User: What surface of the target does this binder cover?

Expert: It covers a helical patch and the neighboring strands and loop of YhcF, a GntR-family DNA-binding transcriptional regulator from Microbacteriaceae. The surface is rich in arginine, with some nonpolar side chains alongside. All structures and binding outcomes here are computed, not measured.

User: Here are the sequences.

Target: MLITVDPGARASLADQVAAQIRHAIARGEFRNGERLPSARELAAAVDVNMHTVLRAYAQLQDDGLIELRRGRGATVLRSGNASFDRLRSLVVELREQAETLGVPLDDLYAMIKGAR

Starting binder, a 90-residue minibinder: QIDLKDDNYKEYSESLHKKLKERFDLDASIDDVLEKIGELFDEDDEDFNIFKEYVKENPMDNVSELLKDAALFLFNAADDYDDIIKEILQ

The two are predicted to dock like this:
């Protein structure tokens, strides 16, 4: 998991951390029940205060993607991963059908953006 | 007594947040409340000093927001602060 922060960005550091972890979960980088780094470990790796990481983890828990556990642990919830697993499968199918029909990727992006 | 081994830690942290809001003055300044929270800790407590730095770096809209982060801090620290948590819950 690669996380970078921009102190000059509009979004708070906690929001930036939460968004990047959310994207990592969405990309399938974690298995159900996989532990995230402790808040202290992640804070050291990203060079932010550990309480920034705790706030990010609390946001992800509020979103239903992770569960905080007593003793500085966070784990990826099965229900959060299952939702993203379904989406990933649909995206793979979509790309395969587009390739079969000869639809260029840029046209596929336009079709997705315009879907109603 | 609160069961600190409950898998649903969020409900536990929310209960502590509610008790903190009852204990501290929600109309006081962030700095005043942070100082009063500090009275629960040893003067050289390293993790609380890190929390104070976090509060300086992250302007908060109100005391309730500060106390939400304090509740999250206390529960994440496991058994290290059980005495402080018990005092708050009394």
């Amino acid at each position: 998991m690669l996380i970078t922060v921009d102190p000059g960005a509009r979004a708070s550091l906690a929001d930036q951390v939460a968004a990047q972890i959310r994207h990592a979960i969405a990309r399938g980088e974690f298995r159900n029940g996989e532990r995230l780094p402790s808040a202290r470990e992640l804070a050291a790796a990203v060079d932010v205060n550990m309480h920034t990481v705790l706030r990010a983890y609390a946001q992800l828990q509020d979103d239903g993607l992770i569960e905080l556990r007593r003793g500085r642990g966070a784990t990826v919830l099965r229900s959060g991963n299952a939702s993203f697993d379904r989406l990933r499968s649909l995206v793979v199918e979509l790309r395969e059908q587009a390739e079969t029909l000869g639809v260029p990727l840029d046209d596929l992006y336009a079709m997705i953006k315009g879907a109603r | 007594q609160i069961d600190l081994k409950d898998d649903n830690y969020k409900e536990y942290s929310e209960s502590l947040h509610k008790k903190l809001k009852e204990r501290f003055d929600l109309d006081a300044s962030i700095d005043d409340v942070l100082e009063k929270i500090g009275e629960l800790f040893d003067e050289d407590d390293e993790d609380f000093n890190i929390f104070k730095e976090y509060v300086k770096e992250n302007p908060m809209d109100n005391v309730s927001e500060l106390l939400k982060d304090a509740a999250l801090f206390l529960f994440n620290a496991a058994d290290d602060y059980d005495d402080i948590i018990k005092e708050i819950l009394q």

Each step edits the baseline, the best binder so far. First, will K10P, A77L and A78V let it engage the target more strongly?

Expert: No, far less strongly, the prediction says, and no reliable bound structure emerges. In the baseline, binder K10 forms a salt bridge with target D62, and the binder's A78 backbone hydrogen-bonds to target R70. Proline removes that charge and may distort helix 1, while leucine and valine add bulk around the end of helix 4. Any of these could be responsible.

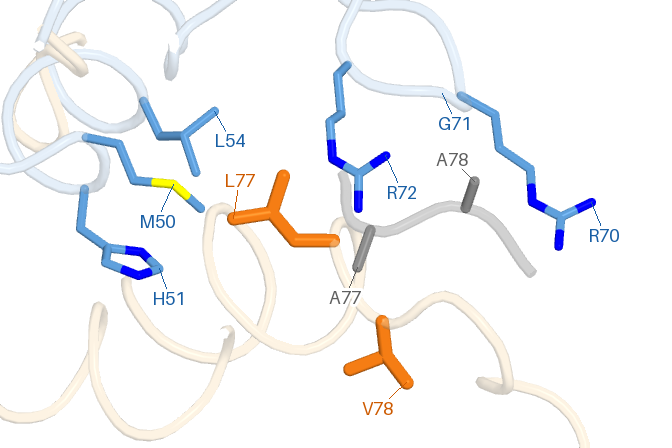
A77L and A78V, laid onto the baseline's pose near target M50, H51, L54 and R70, with old side chains gray, new ones orange and target residues blue. Only one of the repeated predictions is pictured each time, with dashes for its possible hydrogen bonds; a bond that most other predictions lack is treated as absent in the text.

User: I'm tempted to drop D7H with E57H. Would that mean missing a better binder?

Expert: No, drop it; predicted binding declines. Binder H7 only grazes target E67 through R70, and position 57 loses its faint contact with target N49. The binder's A78 hydrogen bond to target R70 also disappears. Removing acids may be costly opposite such a basic surface.

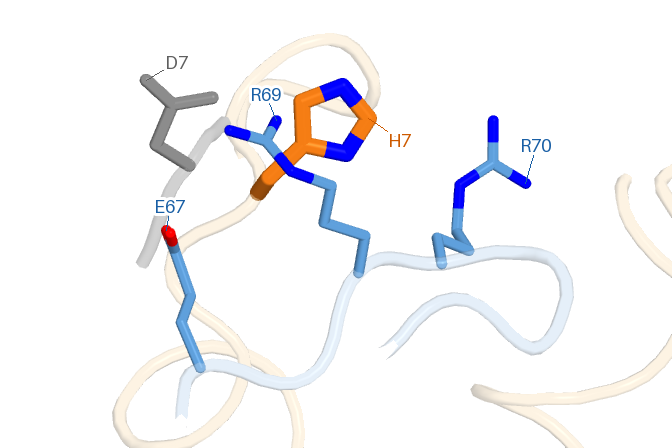
D7H beside target E67, R69 and R70.

User: Is Y54F likely to harm binding?

Expert: No, it is predicted to help, and it enters the baseline. In binder helix 3, tyrosine rests against target N49, H51 and T52 and hydrogen-bonds to R55. Phenylalanine keeps that packing and lies against R55 instead, while binder Y9 gains contact with target A58. The ring seems to matter more than the hydroxyl, whose bond may not repay the cost of shedding water.

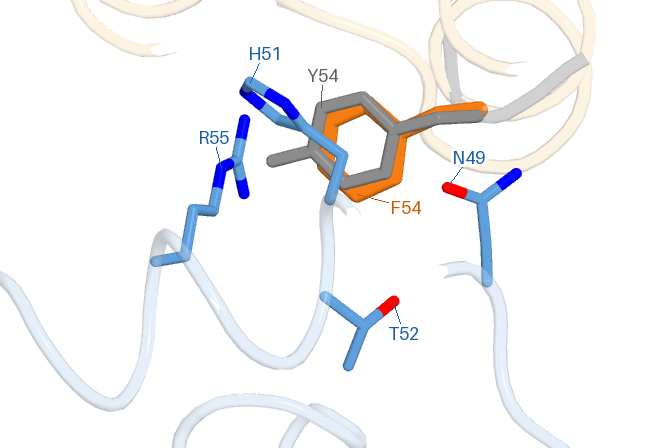
Y54F among target N49, H51, T52 and R55.

User: Should I expect I50Y, F54Y and L72Y to boost binding?

Expert: No, expect a large decline. Binder position 50 keeps its backbone bond to target N49, but Y54 loses packing against target N49 and R55. Binder Y72 retains target L54 and A58 without leucine's contacts to H51 and R55, and binder D69 lets go of target H51. The larger side chains may fit this helical patch poorly.

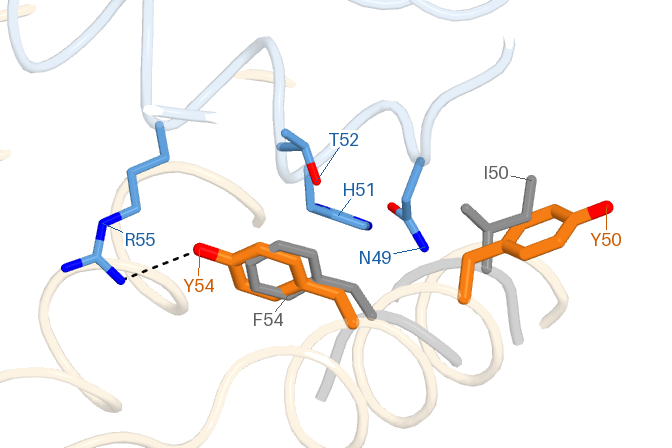
F54Y and I50Y near target N49, H51, T52 and R55.

User: Will F54M let the binder engage more strongly?

Expert: No, predicted binding is far weaker, with no dependable placement on the target. Binder F54 spreads across target N49, H51, T52 and R55. Methionine is also nonpolar, but it is flexible and has no flat face, which suggests that this site needs a ring.

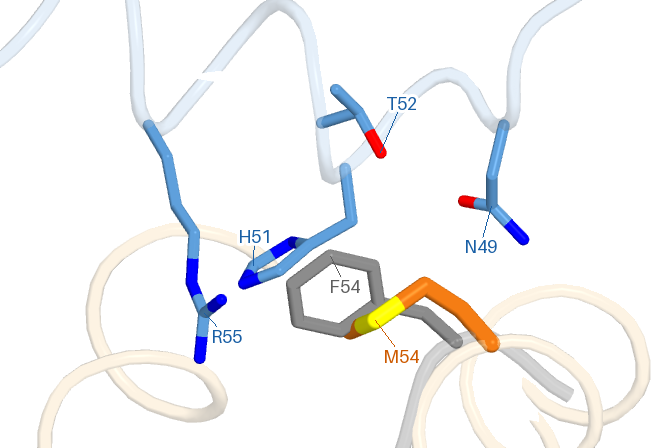
F54M with target N49, H51, T52 and R55.

User: Would I miss a better binder by dropping D6S with D69M?

Expert: No, the pair is predicted to bind worse. Binder position 6 has no stable contact either way. Binder D69 forms a salt bridge with target R55 and a hydrogen bond to H51, whereas methionine merely leans on R55. Losing those polar partners is the likelier cause, though D69M is not tested alone.

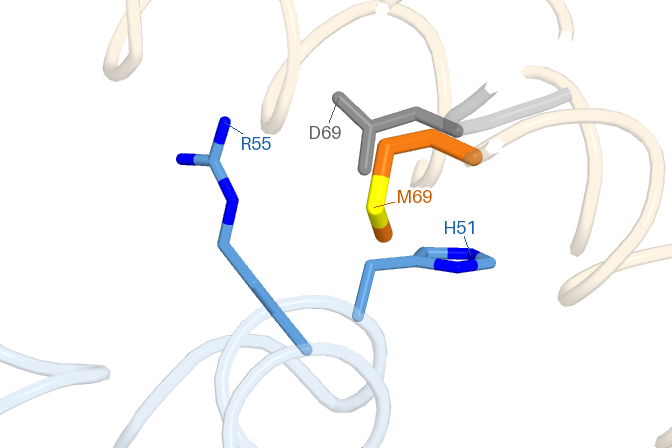
D69M next to target H51 and R55.

User: Are Y12E, L72W and D80I likely to be harmful?

Expert: Yes, very harmful by prediction, leaving the bound arrangement uncertain. Glutamate removes the binder's Y12 ring from target R70. Tryptophan may be too large where binder L72 nestles against target H51, L54, R55 and A58. Binder D80 has no lasting contact in this baseline, although replacing it does remove negative charge.

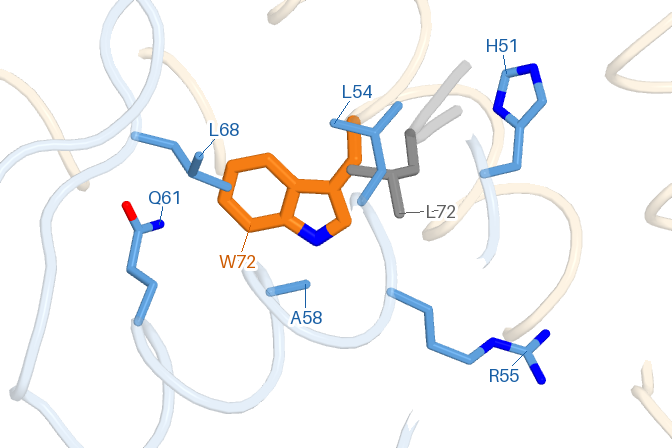
L72W among target H51, L54, R55, A58, Q61 and L68.

User: Should I expect a boost from N62D, N76D and A78G?

Expert: Yes, a boost is predicted, and all three join the baseline. Binder G78 makes a backbone hydrogen bond to target R70, which alanine only brushes in the previous baseline. Binder D76 sits against target L54 as asparagine does, and binder D62 makes no steady contact. Binder F73 gains packing on target H51, while a few contacts fade, including binder F54's with target T52. Glycine's flexibility and the added negative charge could both help, but their effects cannot be separated.

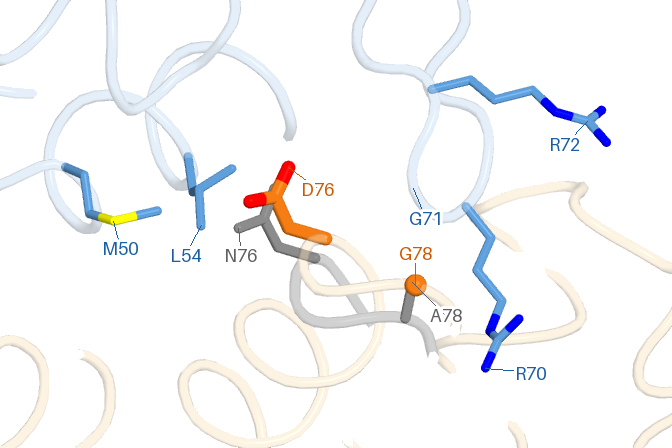
N76D and A78G near target M50, L54, R70, G71 and R72.

User: Will Y12F, F54Y and D69Y strengthen engagement?

Expert: No, the computed result is much weaker, without a trustworthy complex. Binder Y12 now hydrogen-bonds to target R70, which requires more than phenylalanine's bare ring if the hydroxyl is the partner. D69Y removes the salt bridge to target R55, and F54Y reverses an earlier gain. Each is a plausible contributor.

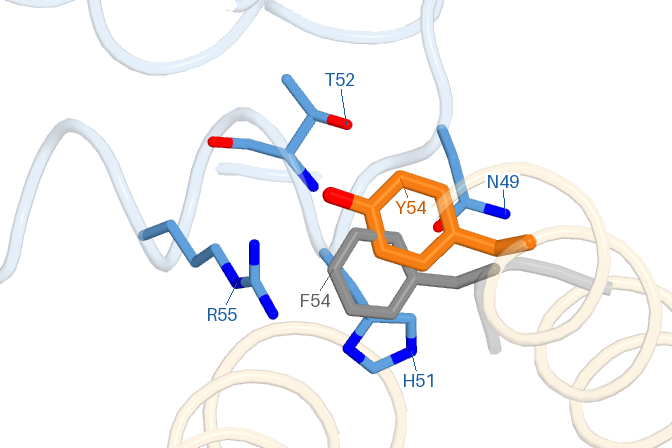
F54Y, laid onto the baseline's pose beside target N49, H51, T52 and R55.

User: I'm tempted to drop I50D. Would I be passing up a better binder?

Expert: No, it is predicted to bind about the same, so I50 stays. Both residues bond to target N49 through the backbone, which may explain the tolerance. The binder's D47 and F51 gain backbone bonds to target H51, but these bring no clear advantage.

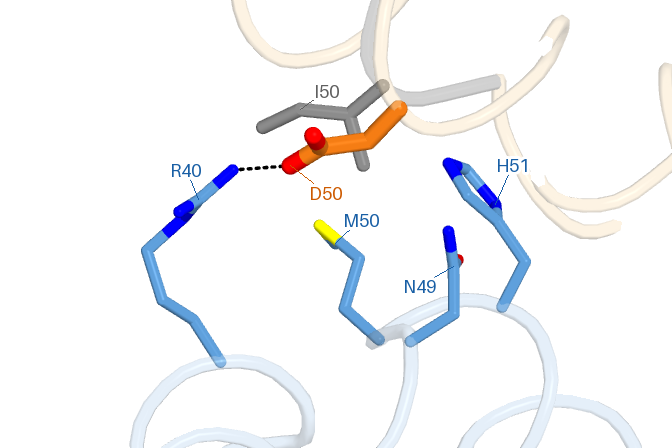
I50D near target R40, N49, M50 and H51.

User: Are E35D and F51L likely to hurt binding?

Expert: No, a benefit is predicted, and both carry forward. Binder position 35 makes no steady target contact with either acid. Binder L51 lies against target H51, as phenylalanine does, and binder F73 gains contact with target M50. The smaller leucine may let the surfaces settle together, though E35D could contribute indirectly.

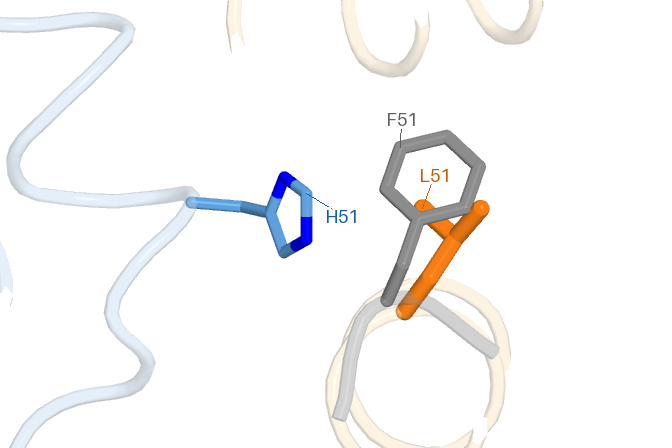
F51L against target H51.

User: Should I expect Y9F to boost binding?

Expert: No, expect essentially no change, so the baseline keeps Y9. Either binder ring rests on target Q61 and L68, and phenylalanine also reaches A58. The hydroxyl appears dispensable here, but removing it gains nothing clear.

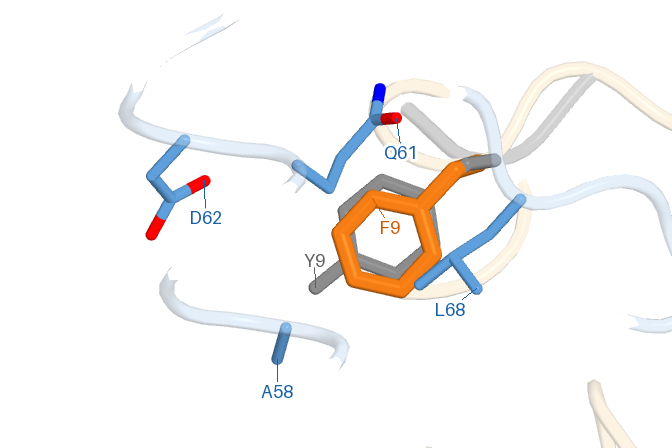
Y9F beside target A58, Q61, D62 and L68.

User: Will D7Y make the binder engage more strongly?

Expert: No, far less strongly in the prediction. In this baseline, binder D7 forms salt bridges with target R69 and R72 and a backbone-to-backbone bond with R70. Tyrosine holds no steady contact. The binder's L4 and Y12 also lose their bonds to target R70, and binder F75 loses its bond to target G71. The aspartate seems to anchor a whole network around this basic loop.

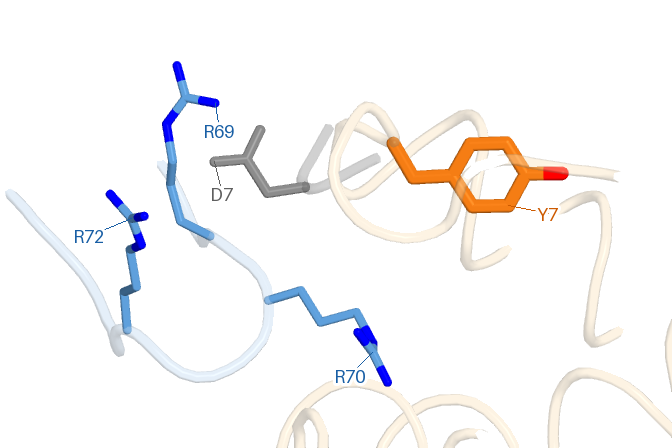
D7Y near target R69, R70 and R72.

User: Would dropping L4A, Y12K and A77E mean missing a better binder?

Expert: No, predicted binding falls sharply, and no convincing pose remains. Y12K replaces the binder's ring and hydrogen bond at target R70 with a positive charge that could repel it. Binder L4 bonds to target R70 through its backbone, and binder A77 only skims target G71, so those edits are harder to interpret.

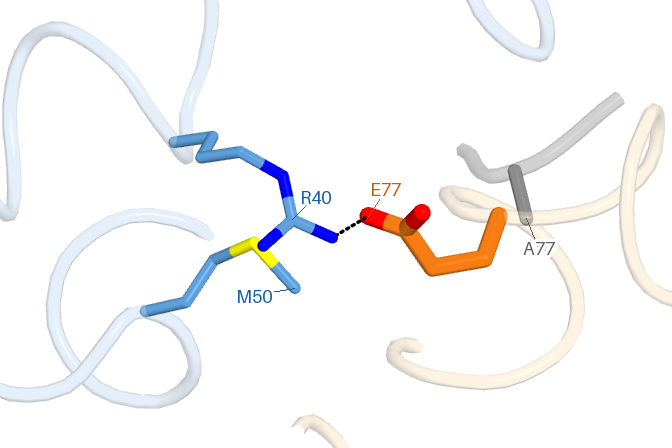
A77E with target R40 and M50.

User: Is the combination of Y12E, D47F and M60N likely to be harmful?

Expert: Yes, a large loss is predicted, and the binder's position becomes uncertain. Glutamate complements target R70 in charge but lacks the broad face of binder Y12. D47F removes a salt bridge with target R40, while binder M60 has only a glancing contact with target R55 to lose. Every variant replacing Y12 so far fares badly, but always alongside other edits.

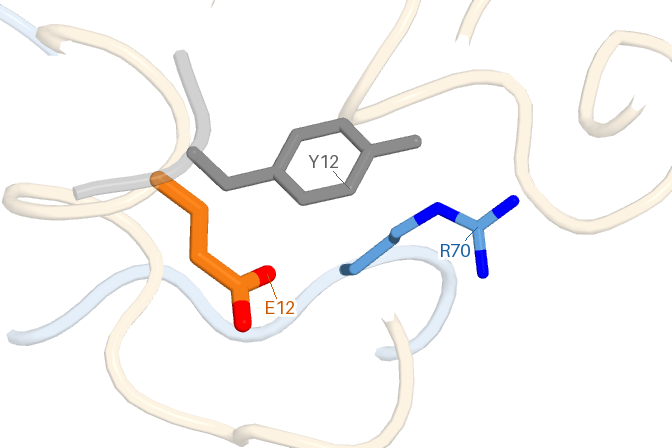
Y12E beside target R70.

User: Should I expect a boost from D6F, F54N and F75Y?

Expert: No, expect a steep decline, with no well-defined complex. F54N takes away the binder's ring against target N49, H51 and R55. F75Y adds a hydroxyl where the binder packs against target L68, R69 and R70, and D6F removes an acid close to R70. Losing the ring at 54 may be enough, given the methionine result.

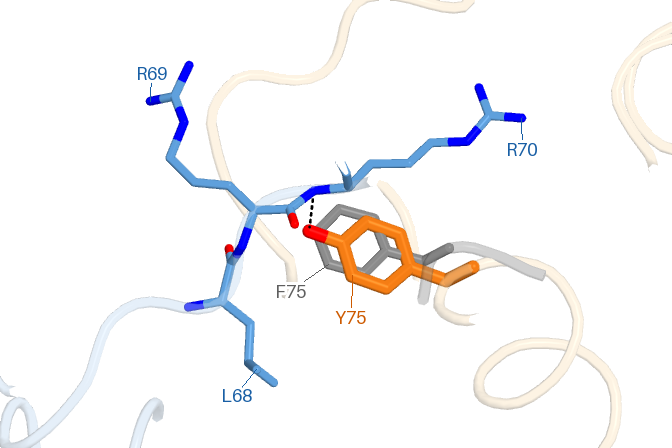
F75Y against target L68, R69 and R70.

User: Will F73L, F75D and D76M let the binder engage more strongly?

Expert: No, predicted binding is much weaker. Binder L73 only grazes target M50 and H51, where phenylalanine packs. Binder D75 keeps contact with target R70 but loses L68, R69 and the backbone bond to G71. Binder M76 adds target L68 to its contact with L54, yet binder D7 loses its salt bridge to target R69 and its hold on R70. The helix 4 rings may support both packing and the nearby polar network.

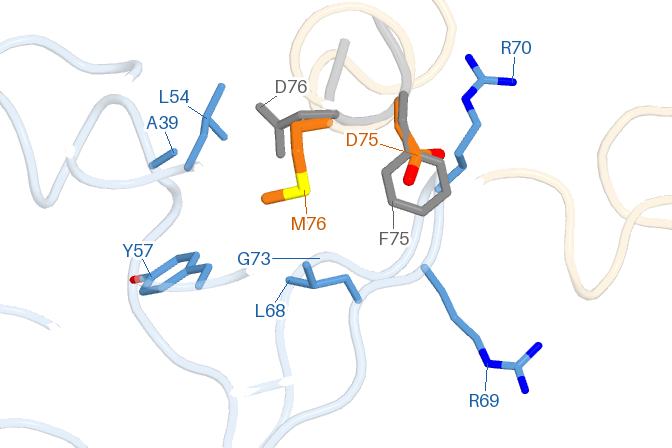
D76M and F75D near target L54, Y57, L68, R69 and R70.

User: Which design comes out best overall?

Expert: The one carrying E35D, F51L, Y54F, N62D, N76D and A78G. It is predicted to bind far better than the start, with a confidently modelled interface.

Its sequence is: QIDLKDDNYKEYSESLHKKLKERFDLDASIDDVLDKIGELFDEDDEDFNILKEFVKENPMDDVSELLKDAALFLFDAGDDYDDIIKEILQ

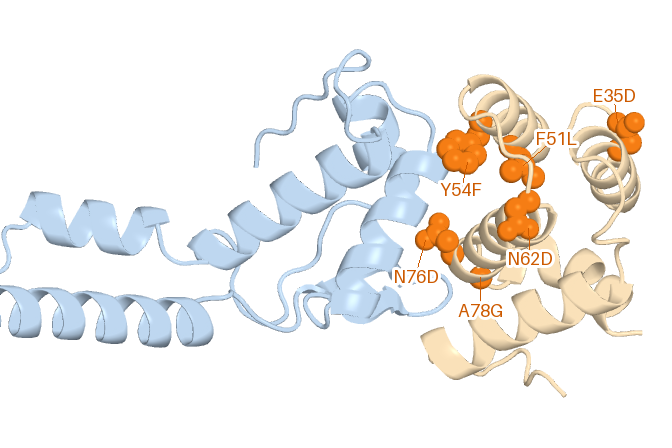
The final complex, with the target pale blue, the binder pale orange and side chains that differ from the start as orange spheres.

User: What does this target want from a binder?

Expert: The predictions favor acids facing its arginines: binder D7 at target R69 and R72, D47 at R40, D69 at R55, and D79 and D82 at R70. Beside these they favor close packing, with binder F54 against target N49, H51 and R55, F73 against M50 and H51, and F75 along L68 through R70. Binder Y12 supplies both packing and a hydrogen bond at target R70.

The best design also has leucines at binder positions 51 and 72, aspartate at 76 and glycine at 78, though none is tested alone. Binder position 9 accepts tyrosine or phenylalanine, and 50 accepts isoleucine or aspartate.

The clearest things to avoid in the binder are tyrosine at 7 and methionine or tyrosine at 54. Combined edits also caution against enlarging L72, replacing Y12 or the helix 4 rings, and removing the acids that pair with the target's arginines.